Engineer: The target is a DUF503 domain-containing protein from a Deltaproteobacteria bacterium: MVIGTLKVQVRIEGSRSLKDKRRVLKSVKDRISNMNIATAEVEDQELWQVSTLGFATVSNDPGHANSTMDHLMNLLMRHPGMDIVDSHLEIVHL

The starting nanobody, numbered sequentially, is: QVQLVETGGGLVQPGGSLRLSCTASGFTLGSIMMTWYRQAPGKQRELVAVIFSVADGTNYTDSVRGRFTISRDNTKNMVYLQMNSLKPEDTAVYYCNVPTGSSWGQGTQVTVSS

Co-folded model of the target and the binder:
């Protein structure tokens, strides 16, 4: 069993409230909803313009887990209204 | 322990070119996602380029698209950033990053000035 994880820190420069931030984060969650990826804001919940997002996927194949994380990263990099300032990926074999 | 070393920075005139290199010890670069980040004084780090774990995938932040090219040479365990048409706003410390590391290397300084 393989678990792929991605943690990213993003800046949402256009956000002027927690409601603005939640709208951007919801847009991300909606865009990935069919990718078999669990998603949560894991840090910076109180900040308007910064968020730390955690993502996880479960697979029986390391190559598939890597490909899923590649697709996720590409989507996040192109997502309007946010910039990636840090990222951390792990592939865990269980 | 994983260690990354960035090299190839320097002082160049606007419109010039540089090629940055990232070498790694303690693991193989060819099977994982690799990124280049940069940080200018007083600014947050920003993602510049990514090369994905699958063979055909790269992407770039909009400010460098068409000017910068990320590539990998698995036989040398190296990742490169070719930077063309450099602008003063590209002045920063450039870092390569592997997803499995928790710390940043020293980076390599790129300065674009007349």
């Amino acid at each position: 069993m393989v678990i792929g994880t991605l943690k990213v820190q993003v800046r949402i420069e256009g956000s002027r409230s927690l409601k603005d931030k939640r709208r951007v984060l919801k847009s991300v969650k909606d865009r990935i909803s069919n990718m078999n990826i669990a998603t949560a804001e894991v840090e910076d919940q109180e900040l308007w313009q910064v968020s730390t997002l955690g993502f996880a996927t479960v697979s029986n194949d390391p190559g598939h887990a890597n490909s899923t994380m590649d697709h996720l990263m590409n989507l996040l990099m192109r997502h309007p209204g946010m910039d990636i300032v840090d990222s951390h990926l792990e592939i865990v074999h269980l | 322990q994983v260690q990354l070393v960035e090299t190839g920075g320097g002082l160049v005139q606007p419109g010039g070119s540089l090629r940055l290199s990232c070498t790694a010890s303690g693991f193989t670069l060819g099977s994982i996602m690799m990124t280049w980040y940069r940080q200018a004084p007083g600014k947050q780090r920003e993602l510049v380029a990514v090369i994905f774990s699958v063979a055909d995938g790269t992407n770039y932040t909009d400010s460098v698209r068409g000017r910068f090219t990320i590539s990998r040479d698995n036989t040398k365990n190296m990742v490169y950033l070719q930077m063309n048409s450099l602008k003063p706003e590209d002045t920063a410390v450039y870092y390569c990053n592997v997803p499995t590391g928790s710390s940043w290397g020293q980076g390599t300084q790129v300065t674009v000035s007349s």

Analyst: All structures and binding effects here come from computed predictions, not laboratory measurements.

Engineer: The first mutant changes binder Leu29 to Val and Pro99 to Ala. Leu29 has no stable contact, while Pro99, in CDR3, hydrogen-bonds through its backbone to target His88 and Leu89. Could this cost some grip?

Analyst: No, the predicted grip tightens, making this the working design. Val29 stays out of contact, and Ala99 keeps only the Leu89 interactions. Alanine may suit pairing with that strand better than rigid proline, though either change could be responsible.

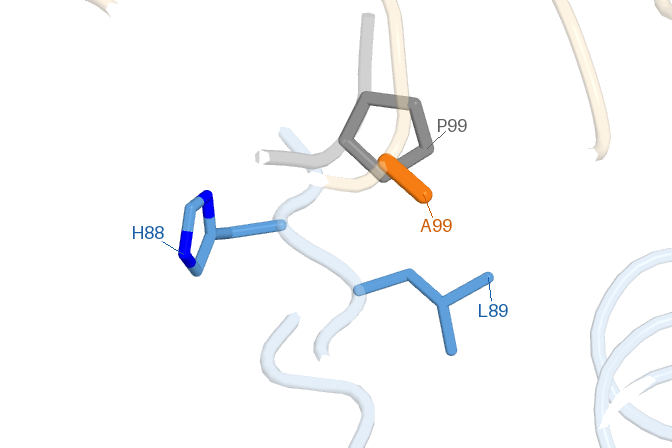
Pro99 to Ala beside target His88 and Leu89, with old side chains gray, new ones orange and target residues blue. Only one of the repeated predictions is pictured each time, with dashes for its possible hydrogen bonds; the discussion ignores those that don't recur across predictions.

Engineer: Next come Ser31 to Glu and Val50 to Ala. Ser31 grazes target Asn66, and Val50 rests on target Met77. True or false: binding changes very little.

Analyst: False; predicted binding deteriorates sharply, and no reliable pose emerges. Shrinking Val50 may remove hydrophobic support, but Glu31 could also contribute.

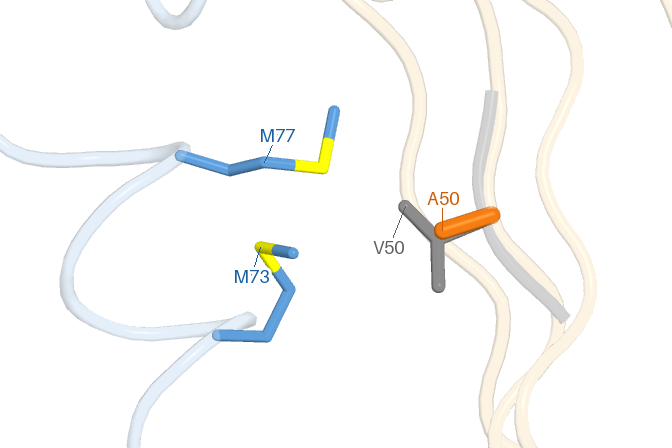
Val50 to Ala near target Met73 and Met77.

Engineer: Do Met33 to Ile and Ala99 to Ser improve or spoil binding? The old residues lie against target Met73 and Leu89, respectively.

Analyst: They spoil it badly in the prediction, leaving the placement uncertain. A branched residue and a polar one may fit those greasy partners less well.

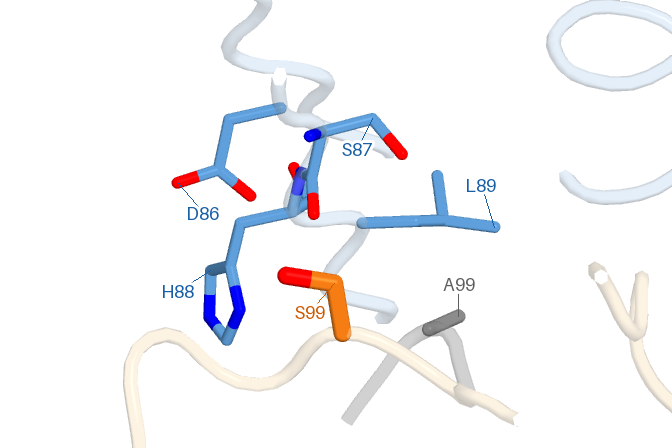
Ala99 to Ser beside target residues Asp86 through Leu89.

Engineer: Now take Ser53 to Gln, Asn59 to Tyr and Ala99 to Met. Ser53 and Asn59, in CDR2, hydrogen-bond to target Asp70 and Asn74, respectively; Ala99 meets target Leu89. Gain, loss or wash?

Analyst: A large predicted loss, without a dependable pose. Larger side chains plausibly disrupt the short hydrogen bonds to the helix.

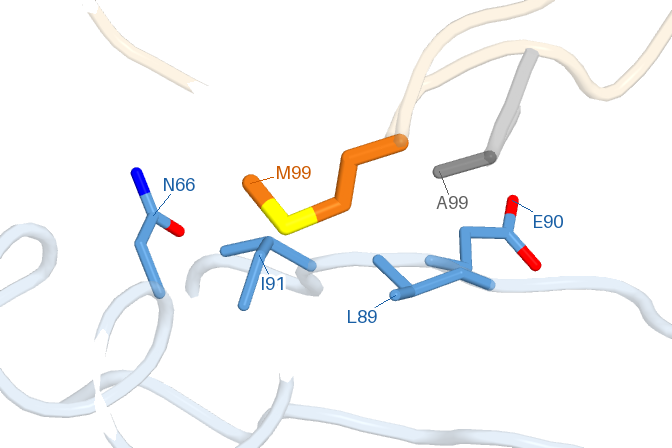
Ala99 to Met with target Asn66, Leu89, Glu90 and Ile91.

Engineer: Ile32 brushes target Leu89, and Phe52 covers target Asp70, Met73 and Asn74. After Ile32 to Phe and Phe52 to Tyr, does the binder attach better?

Analyst: No, it is predicted to attach far less well. Phe32 finds no lasting partner, while Tyr52 keeps the packing and adds hydrogen bonds to target Asn74. These contacts don't explain the drop.

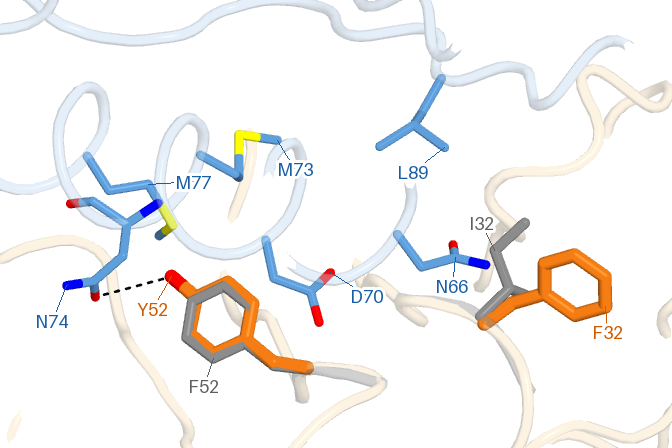
Phe52 to Tyr and Ile32 to Phe, with target Asp70, Met73, Asn74 and Leu89.

Engineer: Could Ala55 to Gly and Ser102 to Arg weaken the grip? Neither old residue touches the target consistently.

Analyst: No, the computed grip stays about the same. Arg102 leans on target His88 and binder Ser53 reaches target Asn66, without evident benefit. The working design stands.

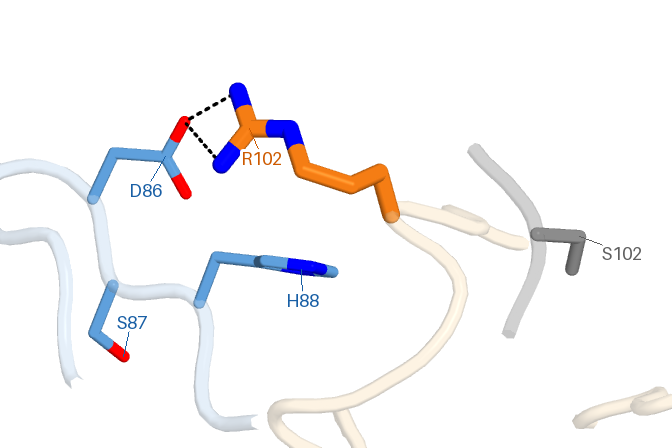
Ser102 to Arg near target Asp86, Ser87 and His88.

Engineer: Consider Ser53 to Thr, Val54 to Arg and Ala99 to Val. Ser53 and Val54 bond to target Asp70, Val54 also touches target Ser67, and Ala99 pairs with target Leu89. Is it true that little changes?

Analyst: False; modelled binding worsens. Thr53 and Val99 preserve their contacts, but Arg54 trades both partners for target Gly63, and binder Tyr37 loses target Val85. Giving up a bond to Asp70 may be the cost.

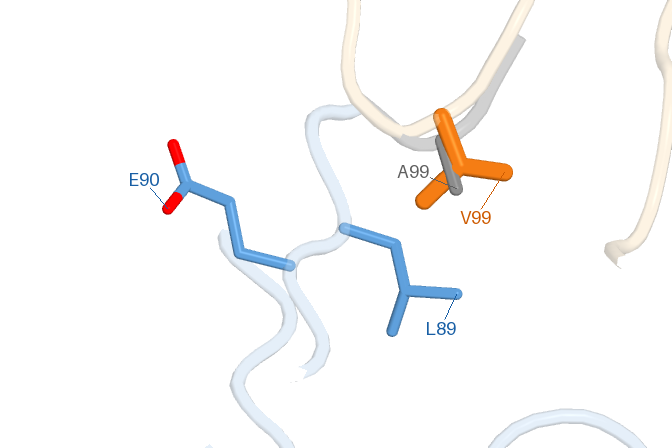
Ala99 to Val beside target Leu89 and Glu90.

Engineer: Do Ile32 to Asp, Ser53 to Phe and Val54 to Ile help or harm? Ile32 skims target Leu89; the other two hold target Asp70.

Analyst: They harm predicted binding. Asp32 and Phe53 both reach target Asn66, and Ile54 behaves like valine. However, phenylalanine cannot replace serine's side-chain bond to Asp70, which probably matters.

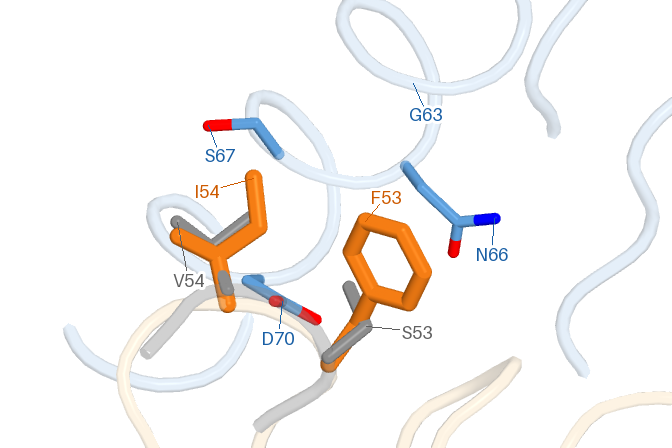
Val54 to Ile and Ser53 to Phe, with target Gly63, Asn66, Ser67 and Asp70.

Engineer: Phe52 to Trp and Ser53 to Arg alter neighbors that both contact target Asp70. Gain, loss or wash?

Analyst: A heavy predicted loss, with no convincing placement. Arginine could complement the aspartate's charge, but two enlarged residues may crowd the helix.

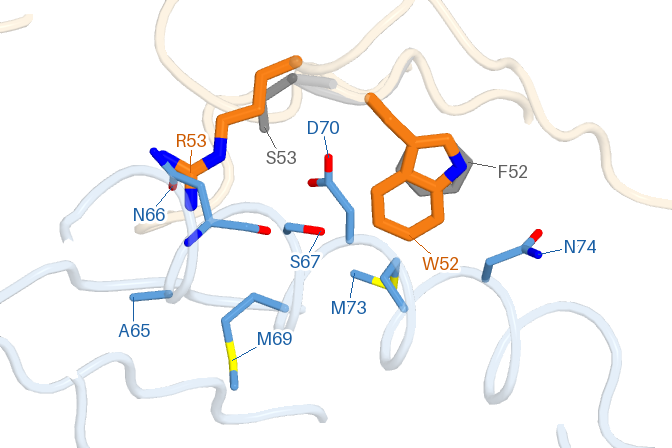
Phe52 to Trp and Ser53 to Arg near target Asn66, Asp70, Met73 and Asn74.

Engineer: Is attachment better after Ser53 to Gln and Asn59 to Phe? Ser53 bonds to target Asp70; Asn59 bonds to target Asn74 and touches target Met77.

Analyst: No, it is predicted to be much poorer, and the pose is unresolved. This echoes the earlier Gln53 mutant without altering position 99, suggesting that at least one of these small polar residues matters.

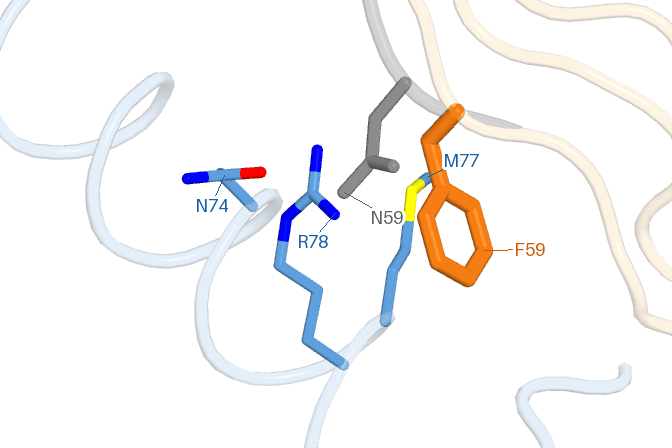
Asn59 to Phe beside target Asn74, Met77 and Arg78.

Engineer: Ser31 lightly touches target Asn66, and Val54 contacts target Ser67 and Asp70. Could Ser31 to Arg and Val54 to Lys cost grip?

Analyst: Yes, the predicted grip loosens greatly, with no trustworthy pose. As with Arg54, a long, charged side chain may fit poorly here, though Arg31 clouds that inference.

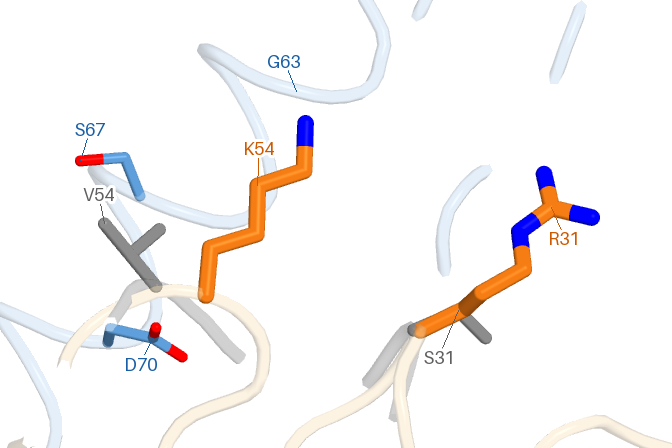
Val54 to Lys and Ser31 to Arg, with target Gly63, Ser67 and Asp70.

Engineer: True or false: Val54 to Thr and Ala99 to Leu make little difference. Val54 sits by target Ser67 and Asp70, Ala99 by target Leu89.

Analyst: True, as modelled, so neither is kept. Thr54 exchanges Ser67 packing for another Asp70 bond. Leu99 loses its backbone pairing, while binder Met33 gains target Met69 and Leu89. These shifts may cancel.

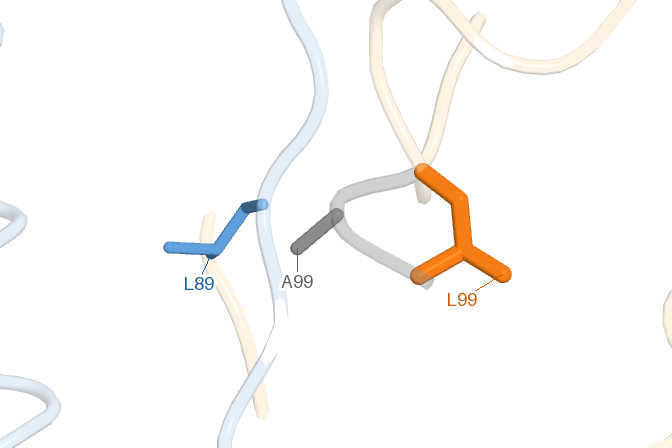
Ala99 to Leu beside target Leu89.

Engineer: Do Phe52 to Tyr and Val54 to Ile improve or spoil things? The old residues span the target helix from Ser67 to Asn74.

Analyst: They spoil predicted binding. Tyr52 loses target Asn74, and Ile54 only grazes target Asp70. Both Tyr52 mutants fall behind, hinting that the added hydroxyl is unwelcome.

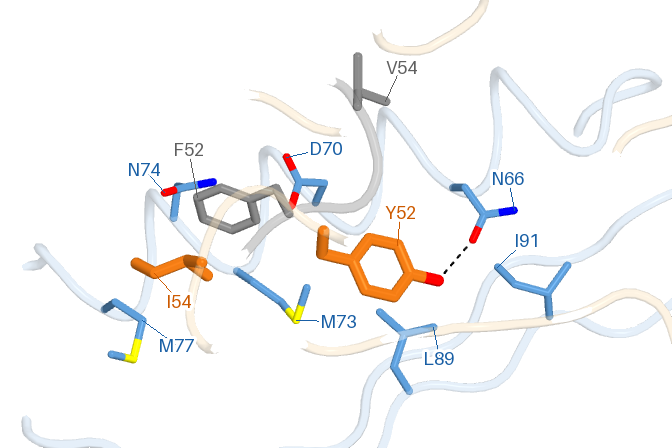
Phe52 to Tyr and Val54 to Ile near target Asn66, Asp70, Met73 and Asn74.

Engineer: What about Ile32 to Gln, Ala55 to Asp and Gly101 to Asn? Ile32 and Gly101 just brush target Leu89 and His88, respectively; Ala55 has no regular partner. Gain, loss or wash?

Analyst: A large predicted gain, and all three enter the working design. The new residues hardly touch the target, but binder Asn59 adds a bond to target Asn74's backbone, and binder Ser102 bonds to target His88. The benefit may be indirect, through loop shape.

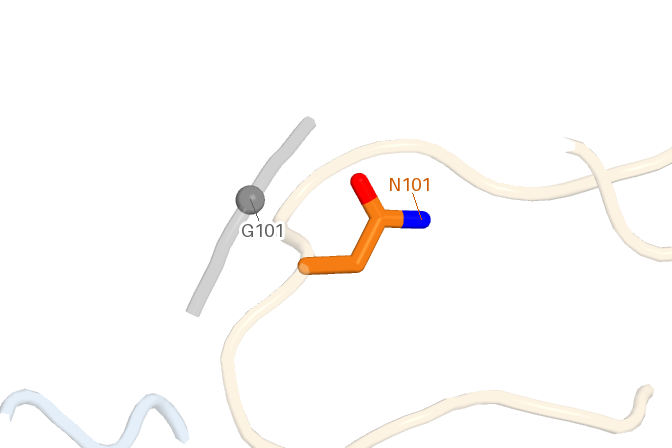
Gly101 to Asn, with no target residue close enough to draw.

Engineer: Does the binder attach better after Phe52 to Trp, Asn59 to Ile and Ser102 to Trp? Phe52 lies on the target helix; Asn59 and Ser102 make those new bonds.

Analyst: No, far less well by prediction, and no pose is credible. Lost polar partners and extra bulk are both plausible causes.

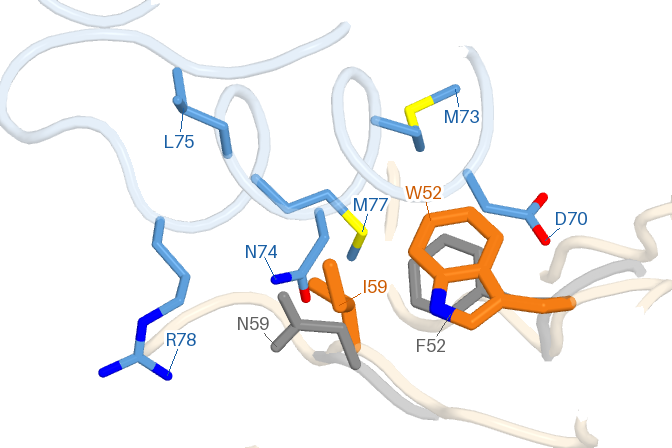
Phe52 to Trp and Asn59 to Ile, with target Asp70, Met73, Asn74 and Met77.

Engineer: Could Ser31 to Gly and Ala99 to Ile cost grip? Ser31 now lacks a stable contact, and Ala99 still pairs with target Leu89.

Analyst: No, the computed grip tightens, and both join the working design. Gly31 has no steady partner. Ile99 keeps the pairing and also packs against target Leu6 and Ser87, while binder Thr100 bonds to target His88. Isoleucine seems to fill space while preserving the backbone pairing that leucine lost.

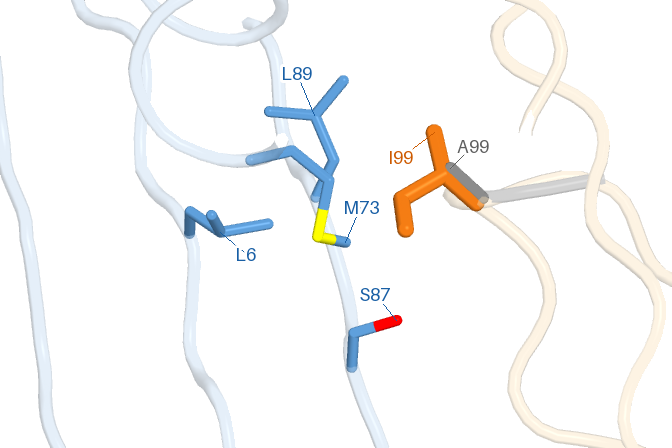
Ala99 to Ile among target Leu6, Met73, Ser87 and Leu89.

Engineer: Take Ser53 to Thr, Ile99 to Asn and Thr100 to Ile. Ser53 holds target Asp70; the others grip the target strand around His88 and Leu89. True or false: little changes.

Analyst: False; predicted binding falls steeply. Thr53 retains its bonds, but Asn99 keeps only Leu89 packing and Ile100 loses the His88 bond. Weaker strand pairing is the likely cause.

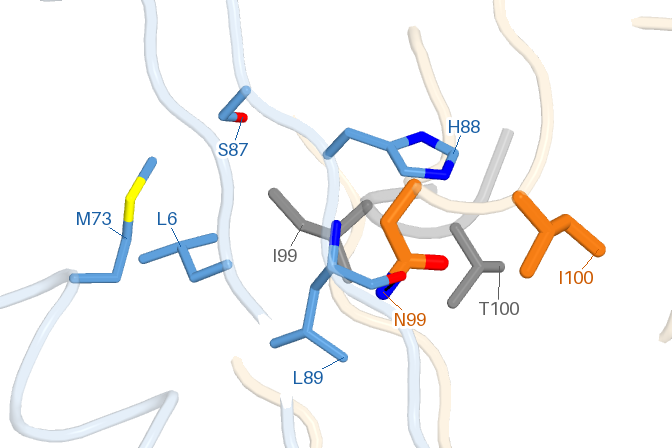
Ile99 to Asn and Thr100 to Ile, with target Leu6, Ser87, His88 and Leu89.

Engineer: Do Ser53 to Asp and Ile99 to Val improve or spoil binding? Ser53 bonds to target Asp70, and Ile99 contacts target Leu6, Ser87 and Leu89.

Analyst: They spoil it severely in the prediction. Asp53 puts negative charge beside Asp70, Val99 reaches only Leu89, and binder Thr100 loses its bond to target His88. Repulsion and reduced packing probably combine.

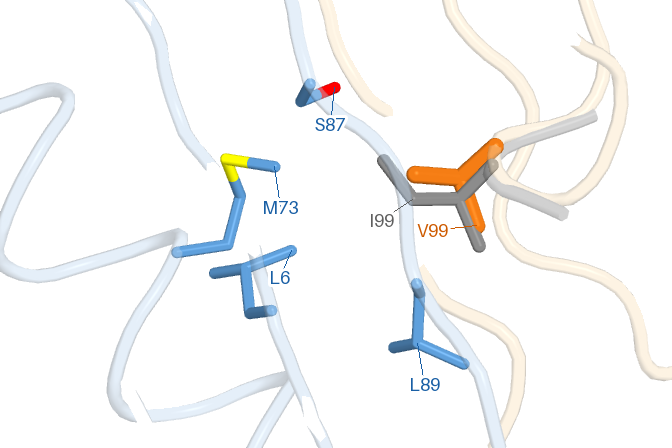
Ile99 to Val near target Leu6, Met73, Ser87 and Leu89.

Engineer: Which design comes out best?

Analyst: The one carrying Val29, Gly31, Gln32, Asp55, Ile99 and Asn101, predicted to bind far better than the start: QVQLVETGGGLVQPGGSLRLSCTASGFTVGGQMMTWYRQAPGKQRELVAVIFSVDDGTNYTDSVRGRFTISRDNTKNMVYLQMNSLKPEDTAVYYCNVITNSSWGQGTQVTVSS

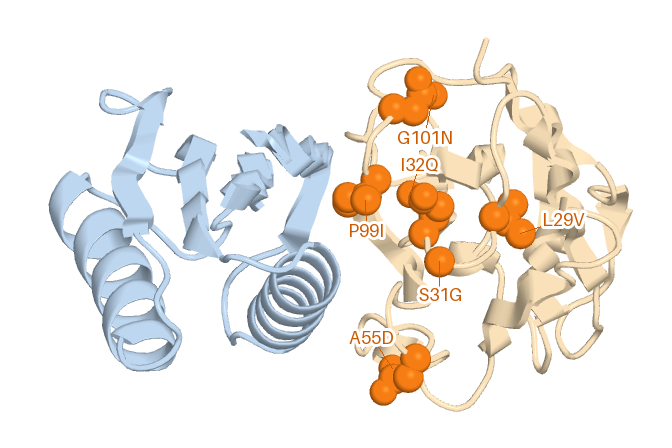
The final complex, with the target pale blue, the binder pale orange and changed side chains as orange spheres.

Engineer: What does this target want from a binder?

Analyst: The predictions favor gripping a helix and a strand together. Along the target helix, they favor hydrophobic binder residues Met33, Val50 and Phe52 over Met73 and Met77, a compact residue at 54, and small polar Ser53 and Asn59 bonding to Asp70 and Asn74.

Along the target strand, binder Leu47 and Ile99 pair with the backbones of Ile84 and Leu89, Tyr37 bonds to Ser87, and Thr100 and Ser102 hold His88. Position 99 does best with hydrophobic isoleucine reaching target Leu6.

The predictions discourage enlarging binder positions 52, 53 and 59, long positive side chains at 54, polar ones at 99, and negative charge beside target Asp70. Since every mutant combines changes, these individual preferences remain inferences.